# Tuning a minibinder against cytidine deaminase

The target is cytidine deaminase from the Patescibacteria group.

Target sequence: MPIHPMKKREIILSYEEYESMSELSIEEQTLAERALLARENAYAPYSHFSVGAALITREGKTYVGCNQENVNFKGSCAERVALDSAATAGEKAHITTIAIAGGPLIDEKFSQQMHDPISPCGQCRQDLREVEDLGGRPLTVLLLSERKILRFQGIEDLLPFGVGPKDLGGRLLRGKS

Starting binder sequence: GRRLRMRVTLIWDEDEDLETADEIVAIREAYPLDADPDTAEPLSVVALRFDADGNLTAERELDDPSVSLDEAIAALDQ

Predicted complex (target, then binder):
């Protein structure tokens, strides 16, 4: 039994949970399928974890990416590749939705199994936060897995999934301001 | 699909700062979006423990989501 008094802090967030892609809108289903296809071309010999991303702009243009690793840990994240493509086309502030699919490699070939949704890494979350700021509205984020799909309105609500307390602590400090 | 509200409660030693705590427990409670977490029972409760480096060191989804926070924390030790 602990003898020490404990501090408590609470964060309240909202999200949507779906059991299959067929519950999403047609546009979101198409985008999710593009993320899954992009994942097939990932190069992840060091982490053994492949990720695909697909984003769409308000004009209906889609940009995709997959992770490309190197031995120096300076590889590209799937999200960053997709974002950089949209930015190069002058459309960074127009992005409305991003879908992300990830999972371990199986048999060193094409990975087809994603068990649970994965969340973007901290750097990619910051990149997505800046996209929201430029666009002036919440970014829709879809995290895909075999068991469920999580749908978020705004990067702020993404932070409790797949992240440690350091990331949640940052949210608490911003909430105080 | 379901629209959900999640309440995350972070718990750590009173004598420590959150950013440097040796151990942090997180209790994640899922609710229907229209439910008031202060009065409704959660749909699910997951307890998590993290060390000072932010590594997950324990995780338990509770069989009975109506348990108290103290009971959820205790479940991590089993």
């Amino acid at each position: 039994m602990p003898i020490h008094p404990m501090k408590k802090r609470e964060i309240i967030l909202s999200y949507e949970e779906y059991e299959s892609m067929s519950e999403l809108s047609i546009e979101e289903q198409t985008l999710a399928e593009r993320a899954l296809l992009a994942r097939e071309n990932a190069y992840a010999p060091y982490s053994h974890f492949s990720v695909g991303a697909a984003l769409i702009t308000r004009e209906g243009k889609t940009y995709v990416g997959c992770n490309q690793e190197n031995v120096n840990f300076k590889g590209s994240c799937a999200e960053r590749v997709a974002l950089d493509s949209a930015a190069t086309a002058g459309e960074k502030a127009h992005i409305t939705t991003i879908a992300i699919a990830g999972g371990p490699l199986i048999d060193e070939k094409f990975s087809q199994q994603m068990h649970d949704p994965i969340s973007p890494c901290g750097q990619c979350r910051q990149d997505l936060r800046e996209v929201e700021d430029l666009g002036g509205r919440p970014l829709t984020v879809l995290l895909l897995s075999e068991r469920k799909i999580l749908r978020f309105q705004g990067i702020e609500d993404l932070l409790p999934f797949g992240v440690g307390p350091k990331d949640l602590g940052g949210r608490l400090l911003r909430g105080k301001s | 699909g379901r629209r959900l509200r999640m309440r995350v409660t972070l718990i750590w030693d009173e004598d420590e700062d959150l950013e440097t705590a040796d151990e942090i427990v997180a209790i994640r409670e899922a609710y229907p979006l229209d439910a008031d977490p202060d009065t409704a029972e959660p749909l699910s409760v997951v307890a998590l423990r993290f060390d000072a480096d932010g590594n997950l060191t324990a995780e338990r989804e509770l069989d009975d989501p109506s348990v108290s926070l103290d009971e959820a924390i205790a479940a991590l030790d089993q």

Every structure and binding effect described here is computed rather than measured.

## The first strand and the binder's surface charges

Problem 1. Rate the binder changes R3→A and T9→W for their effect on binding.

Solution. Neutral, by prediction, so the starting design remains the running best. In the binder's first strand, A3 gives up the salt bridge from R3 to target E16. W9 lies against target K8 and E10, as threonine does, so the larger side chain finds no new partner.

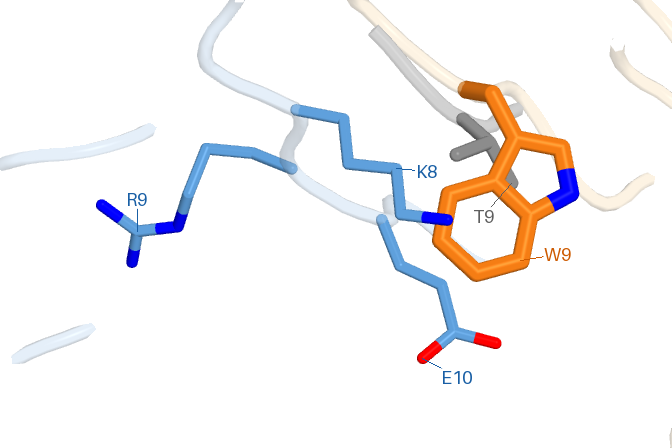
T9→W beside target K8, R9 and E10, with the old side chain gray, the new one orange and target residues blue. Only one of the repeated predictions is pictured each time, with dashes for its possible hydrogen bonds; some don't hold up in repeat predictions, and the text doesn't count them.

Problem 2. Choose one label for R28→E, E59→R and D70→E together: beneficial, detrimental or neutral.

Solution. Beneficial, as computed, and all three carry forward. In the second strand, R28 grazes target P160 and F161, while E28 grazes only the proline. Binder positions 59 and 70 have no lasting contact before or after, so the contacts leave this gain unexplained.

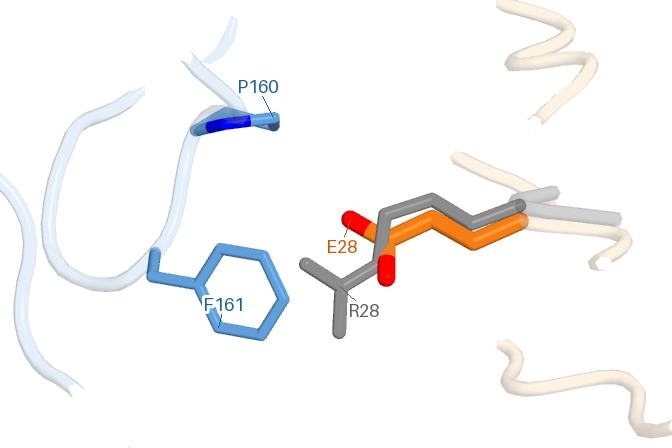
R28→E near target P160 and F161.

Problem 3. What is the net effect on binding when the running best takes T9→D and L10→Q?

Solution. A predicted net loss, and neither is kept. D9 forms a salt bridge with target K8 but sits near the like charge of target E10. Q10 retains the backbone hydrogen bond to target R9 while trading target L168 for I11 and R171, and the binder shifts. Charge repulsion or the loss of a hydrophobic side chain could be responsible.

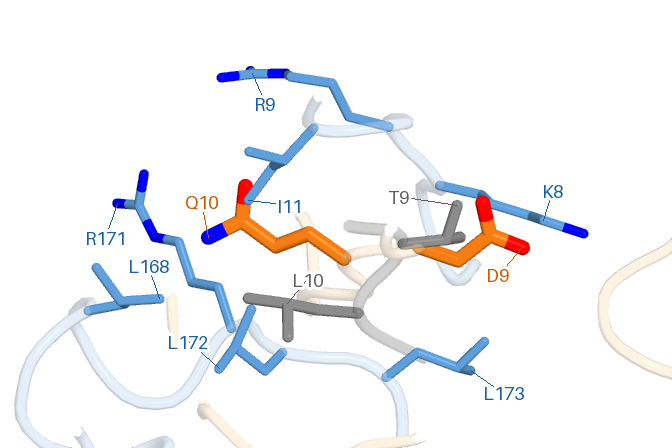
L10→Q and T9→D among target K8, R9, I11, L168 and R171.

Problem 4. Categorise L10→I with I11→L: affinity-enhancing, affinity-reducing or affinity-neutral.

Solution. Affinity-enhancing in the model, and both join the running best. Binder I10 rests against target I11 and F161 in place of L168. Binder L11 keeps the contact with target M6 and adds target K8. Both positions stay hydrophobic, which suggests that the gain comes from a better fit in shape.

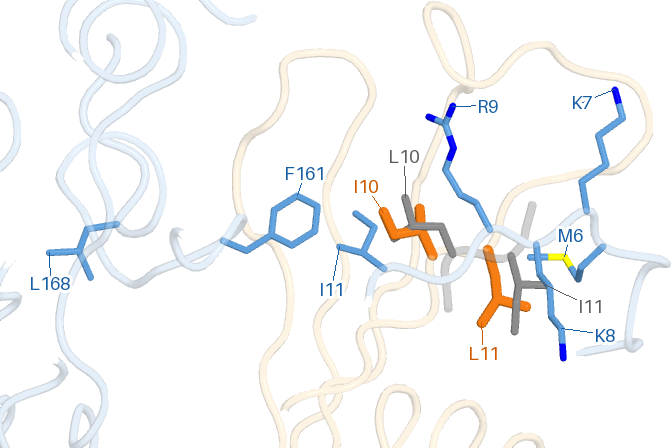
L10→I and I11→L with target M6, K8, I11, F161 and L168.

Problem 5. Characterise the binding outcome of R5→K with A30→V.

Solution. Improved binding is predicted, and both are kept. R5 rests on target I12, whereas K5 only brushes target I12 through Y15. In the second strand, either residue at position 30 just grazes target Y15. The contacts do not explain the gain, though valine's preference for strands may help the fold.

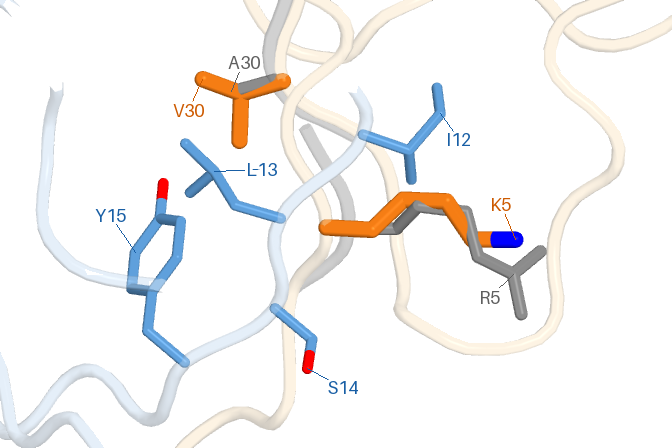
R5→K and A30→V beside target I12, L13, S14 and Y15.

## The paired strand and its neighbours

Problem 6. Rate I10→V with D77→Y as a modification to binding.

Solution. Most likely neutral, by computation, so the running best stands. I10 touches target F161 and L172 in that design, and the shorter valine reaches only L172. On the binder's helix, Y77 gains contact with target M1 and P2. The effects may cancel, or each may matter little.

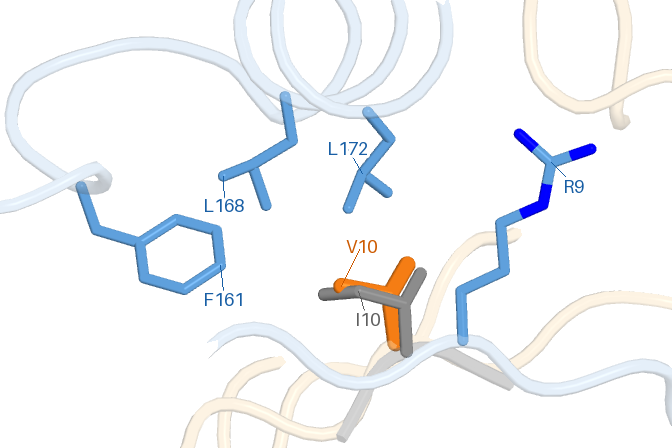
I10→V near target R9, F161, L168 and L172.

Problem 7. Which label fits V8→W with W12→V: beneficial, detrimental or neutral?

Solution. Detrimental by a large predicted margin, and both are dropped. W8 adds target V163 and L168 to valine's partners, target I11 and P160. V12 keeps its backbone bond to target K7 but loses tryptophan's packing along target K7, K8 and R9. That lost cover may be the cost, or W8 may crowd its site.

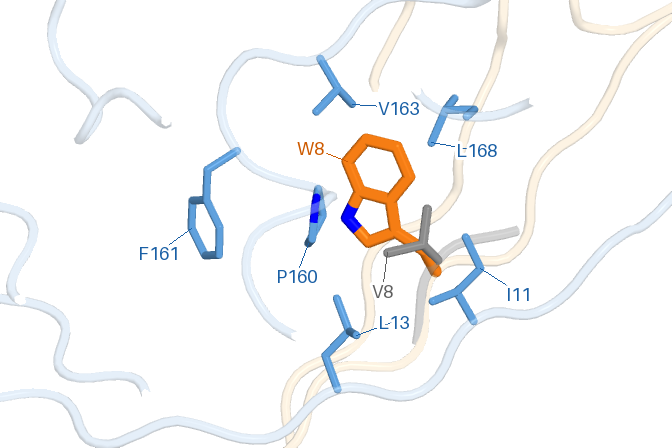
V8→W among target I11, P160, V163 and L168.

Problem 8. What is the net effect on binding of V25→A with V30→D?

Solution. A large predicted loss, so neither is kept. In the running best, V25 has no lasting target contact and V30 only skims target Y15. The variant cannot be placed reliably on the target. Removing two strand-favoring valines, and putting a charge in place of one, may undermine the binder's second strand.

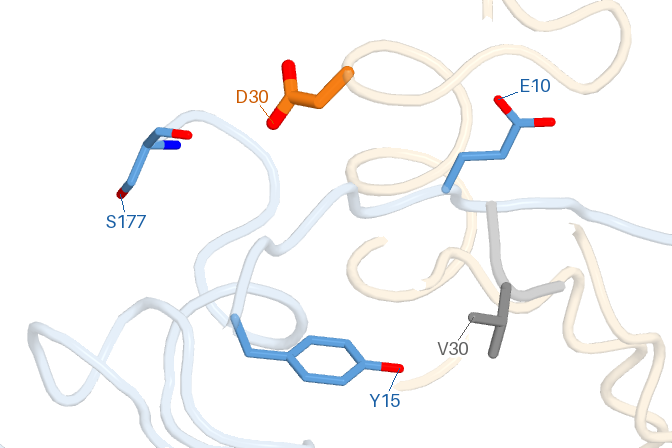
V30→D, laid onto the earlier design's pose, with target E10, Y15 and S177.

Problem 9. Categorise R7→F with E23→F by its effect on affinity.

Solution. Strongly affinity-reducing, as modelled, and both are discarded. F7 lies on target I12, as arginine does, and binder loop position 23 has no stable partner either way. Elsewhere, binder M6 loses target L159, binder L11 loses target M6, and binder E14 loses its hydrogen bond to target K7. Replacing charges with aromatic rings may disturb the interface indirectly.

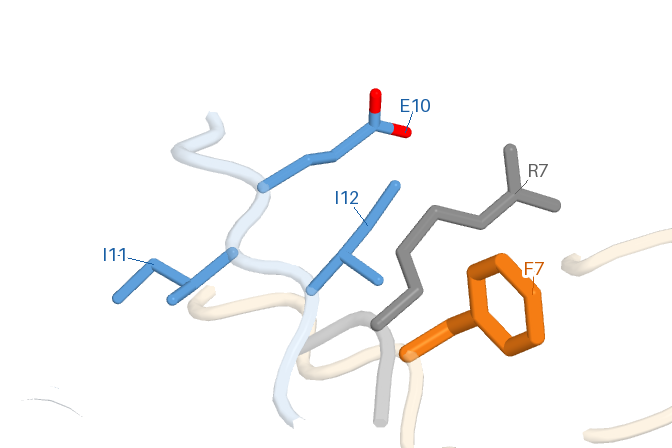
R7→F beside target E10, I11 and I12.

## The loop and the strands on either side

Problem 10. Characterise the binding outcome of E16→K with L18→M.

Solution. Predicted binding is essentially unchanged, and the running best stays. Binder position 16 keeps its backbone hydrogen bond to target K7 despite the reversed charge, plausibly because that bond needs no particular side chain. L18 rests on target L173, while M18 only brushes it and target R9.

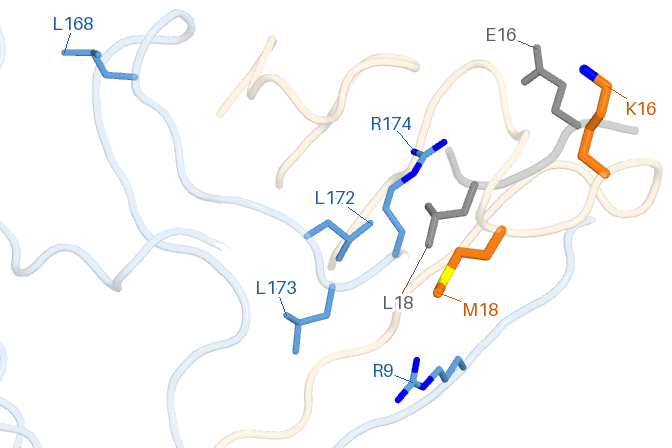
L18→M and E16→K with target R9, L168, L172, L173 and R174.

Problem 11. Rate L11→D, I24→M and V25→F together for their effect on binding.

Solution. Very harmful, by prediction, and none is kept. D11 still touches target M6 but loses target K8, as does binder W12. M24 preserves the contact with target P165, and F25 newly reaches target M6. Aspartate suits strands poorly and offers little nonpolar surface, making it a suspect, although this trial does not isolate it.

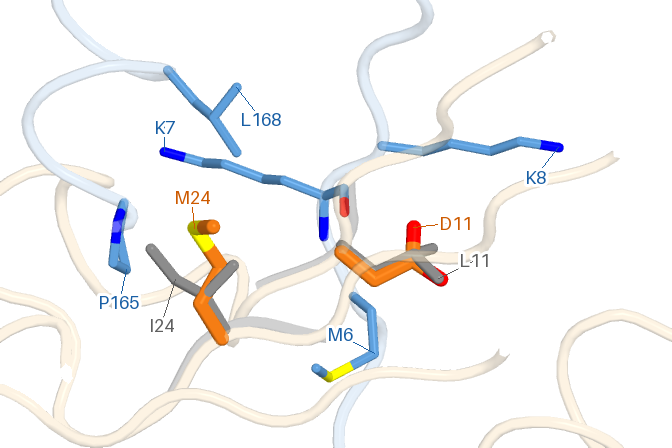
L11→D and I24→M with target M6, K7, K8, P165 and L168.

Problem 12. Choose one label for E16→D with E23→Q: beneficial, detrimental or neutral.

Solution. Neutral, as computed, so neither carries forward. D16 maintains the backbone bond to target K7, and binder position 23 still has no lasting contact. These loop sites appear to tolerate modest polar changes.

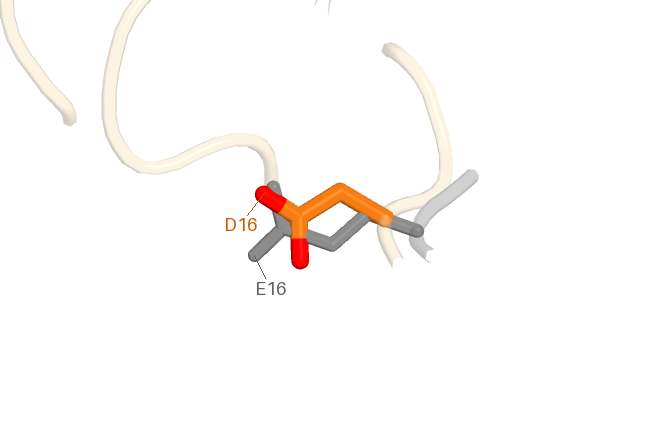
E16→D, with no target residue close enough to be drawn.

Problem 13. What is the net effect on binding of K5→R, L11→I and E16→Q?

Solution. No net effect is predicted, and the running best holds. R5 regains target I12, binder I11 keeps target M6 but loses target K8, and Q16 lets go of target K7. Two earlier changes are reversed here without evident cost, a reason not to credit K5 or L11 alone for the earlier gains.

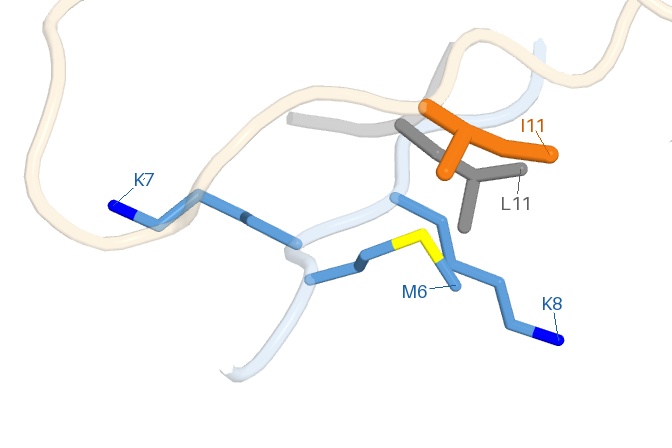
L11→I beside target M6, K7 and K8.

Problem 14. Categorise M6→Q, V8→A and E19→L together: affinity-enhancing, affinity-reducing or affinity-neutral.

Solution. Sharply affinity-reducing in the model, and all are dropped. Q6 keeps target L13 but trades target L159 for Y15, while A8 loses the packing against target I11 and P160. Both retain their backbone bonds. L19 reaches target M6, but the binder shifts and its E14 releases target P5 and K7. Strand pairing probably needs support from hydrophobic side chains.

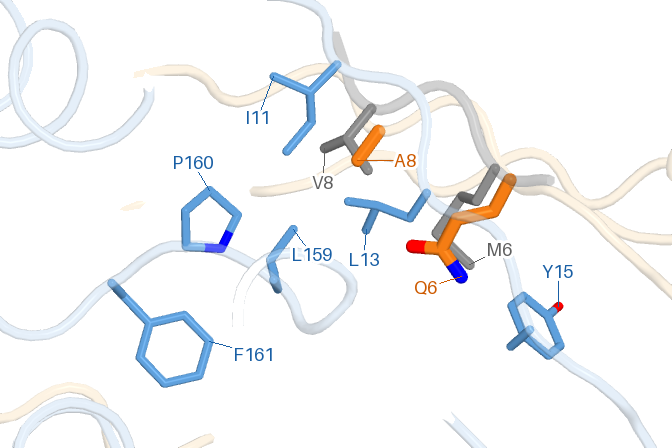
M6→Q and V8→A among target I11, L13, Y15, L159 and P160.

Problem 15. Characterise the binding outcome of E16→D, E28→I and V30→T.

Solution. Impaired binding is predicted, so the running best remains. I28 settles on target P160, where E28 only grazes target F161. T30 skims target Y15 as valine does, and binder M6 loses target L159. D16 keeps its bond to target K7 and is tolerated in trial 12, so suspicion falls on the two second-strand changes.

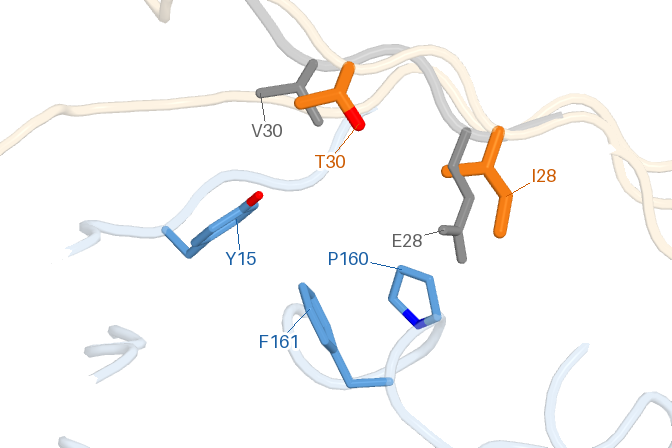
E28→I and V30→T near target Y15, P160 and F161.

## Along the target's N-terminal strand

Problem 16. Rate L11→K with E14→L as a modification to binding.

Solution. Very harmful, by computation, and neither is kept. In the running best, L11 lies against target M6 and K8, and E14 makes backbone hydrogen bonds to target P5 and K7. No dependable bound arrangement emerges for the variant. K11 may repel the target's lysines, while L14 removes a negative charge that may complement them.

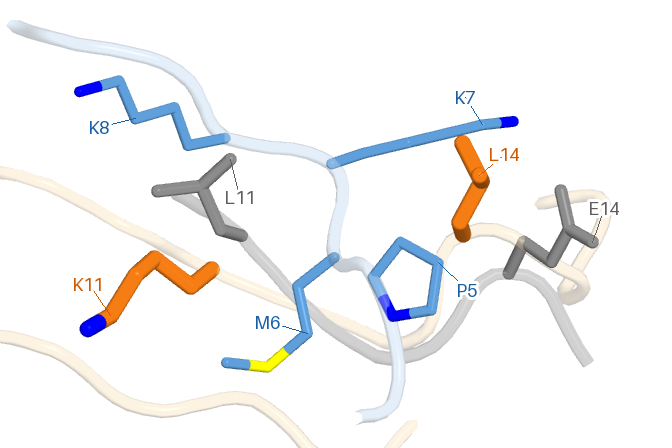
E14→L and L11→K with target P5, M6, K7 and K8.

Problem 17. Which label fits W12→K with A52→G: beneficial, detrimental or neutral?

Solution. Strongly detrimental, as predicted, and both are discarded. K12 keeps the backbone bond to target K7 but loses the packing along target K7, K8 and R9. Binder E14 and E16 also lose their bonds to target K7, and G52 gives up a faint contact with target K166. As in trial 7, the missing ring is a plausible cause, since it can lie along the nonpolar stems of lysine and arginine.

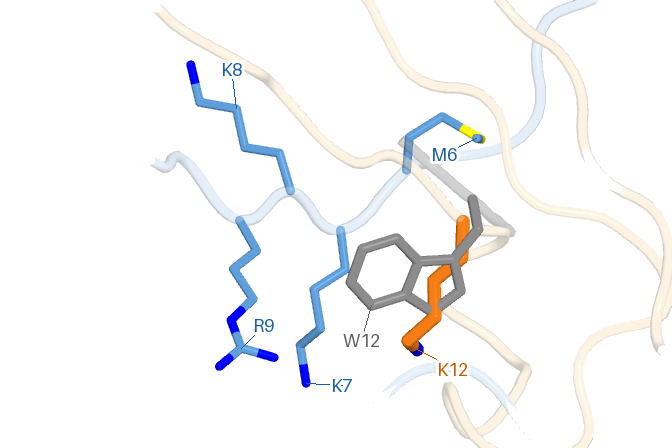
W12→K beside target M6, K7, K8 and R9.

Problem 18. What is the net effect on binding of K5→P, I10→H and E16→V?

Solution. A large predicted loss, and none carries forward. In the running best, K5 brushes the target strand, I10 touches target F161 and L172, and E16 bonds to target K7. The variant's placement is too uncertain to compare contacts. Proline may distort the pairing strand, and polar histidine may suit the hydrophobic patch poorly.

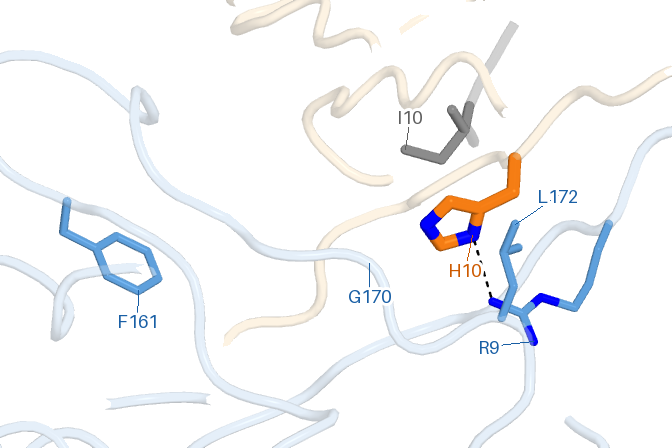
I10→H near target R9, F161, G170 and L172.

## The whole interface

The overall best is the design from trial 5, predicted to be far better than the start. It carries R5→K, L10→I, I11→L, R28→E, A30→V, E59→R and D70→E.

Final binder sequence: GRRLKMRVTILWDEDEDLETADEIVAIEEVYPLDADPDTAEPLSVVALRFDADGNLTARRELDDPSVSLEEAIAALDQ

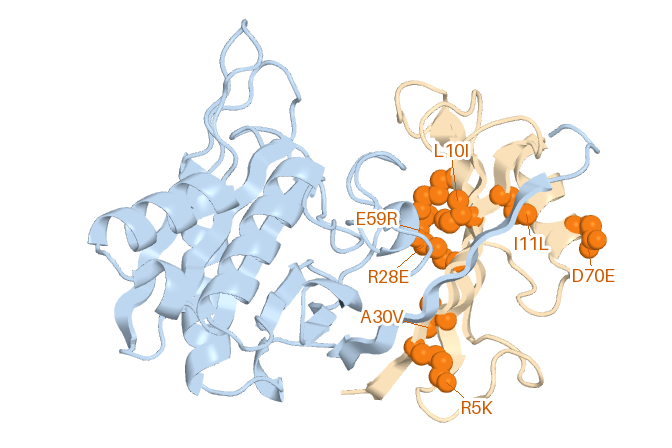
The final complex, with the target pale blue, the binder pale orange and side chains that differ from the start as orange spheres.

The predictions favor a binder that pairs a strand with the target's. Binder R2, L4, M6, V8, I10 and W12 make backbone bonds with target E17, Y15, L13, I11, R9 and K7 respectively, and binder E14 continues the pairing to target P5.

Along that strand, they favor hydrophobic side chains: methionine at 6 for target L13 and L159, valine at 8 for target I11 and P160, and isoleucine or perhaps valine at 10 for target F161 and L172. Beside the target's basic stretch, they favor leucine or isoleucine at 11, tryptophan at 12 and glutamate at 14. From the other strands, binder A26, L48 and F50 cover target F161, binder I24 and F50 meet target P165, and binder R59 forms a salt bridge with target D116 in the final model.

Binder position 16 accepts several polar residues, and positions 3 and 9 allow some variation. The predictions disfavor variants with polar residues at 6 or 10, charges at 11 or 30, a much larger or smaller residue at 8, no ring at 12, phenylalanines at 7 and 23, or proline in the pairing strand. Because every trial combines changes, each of these single-position preferences remains an inference.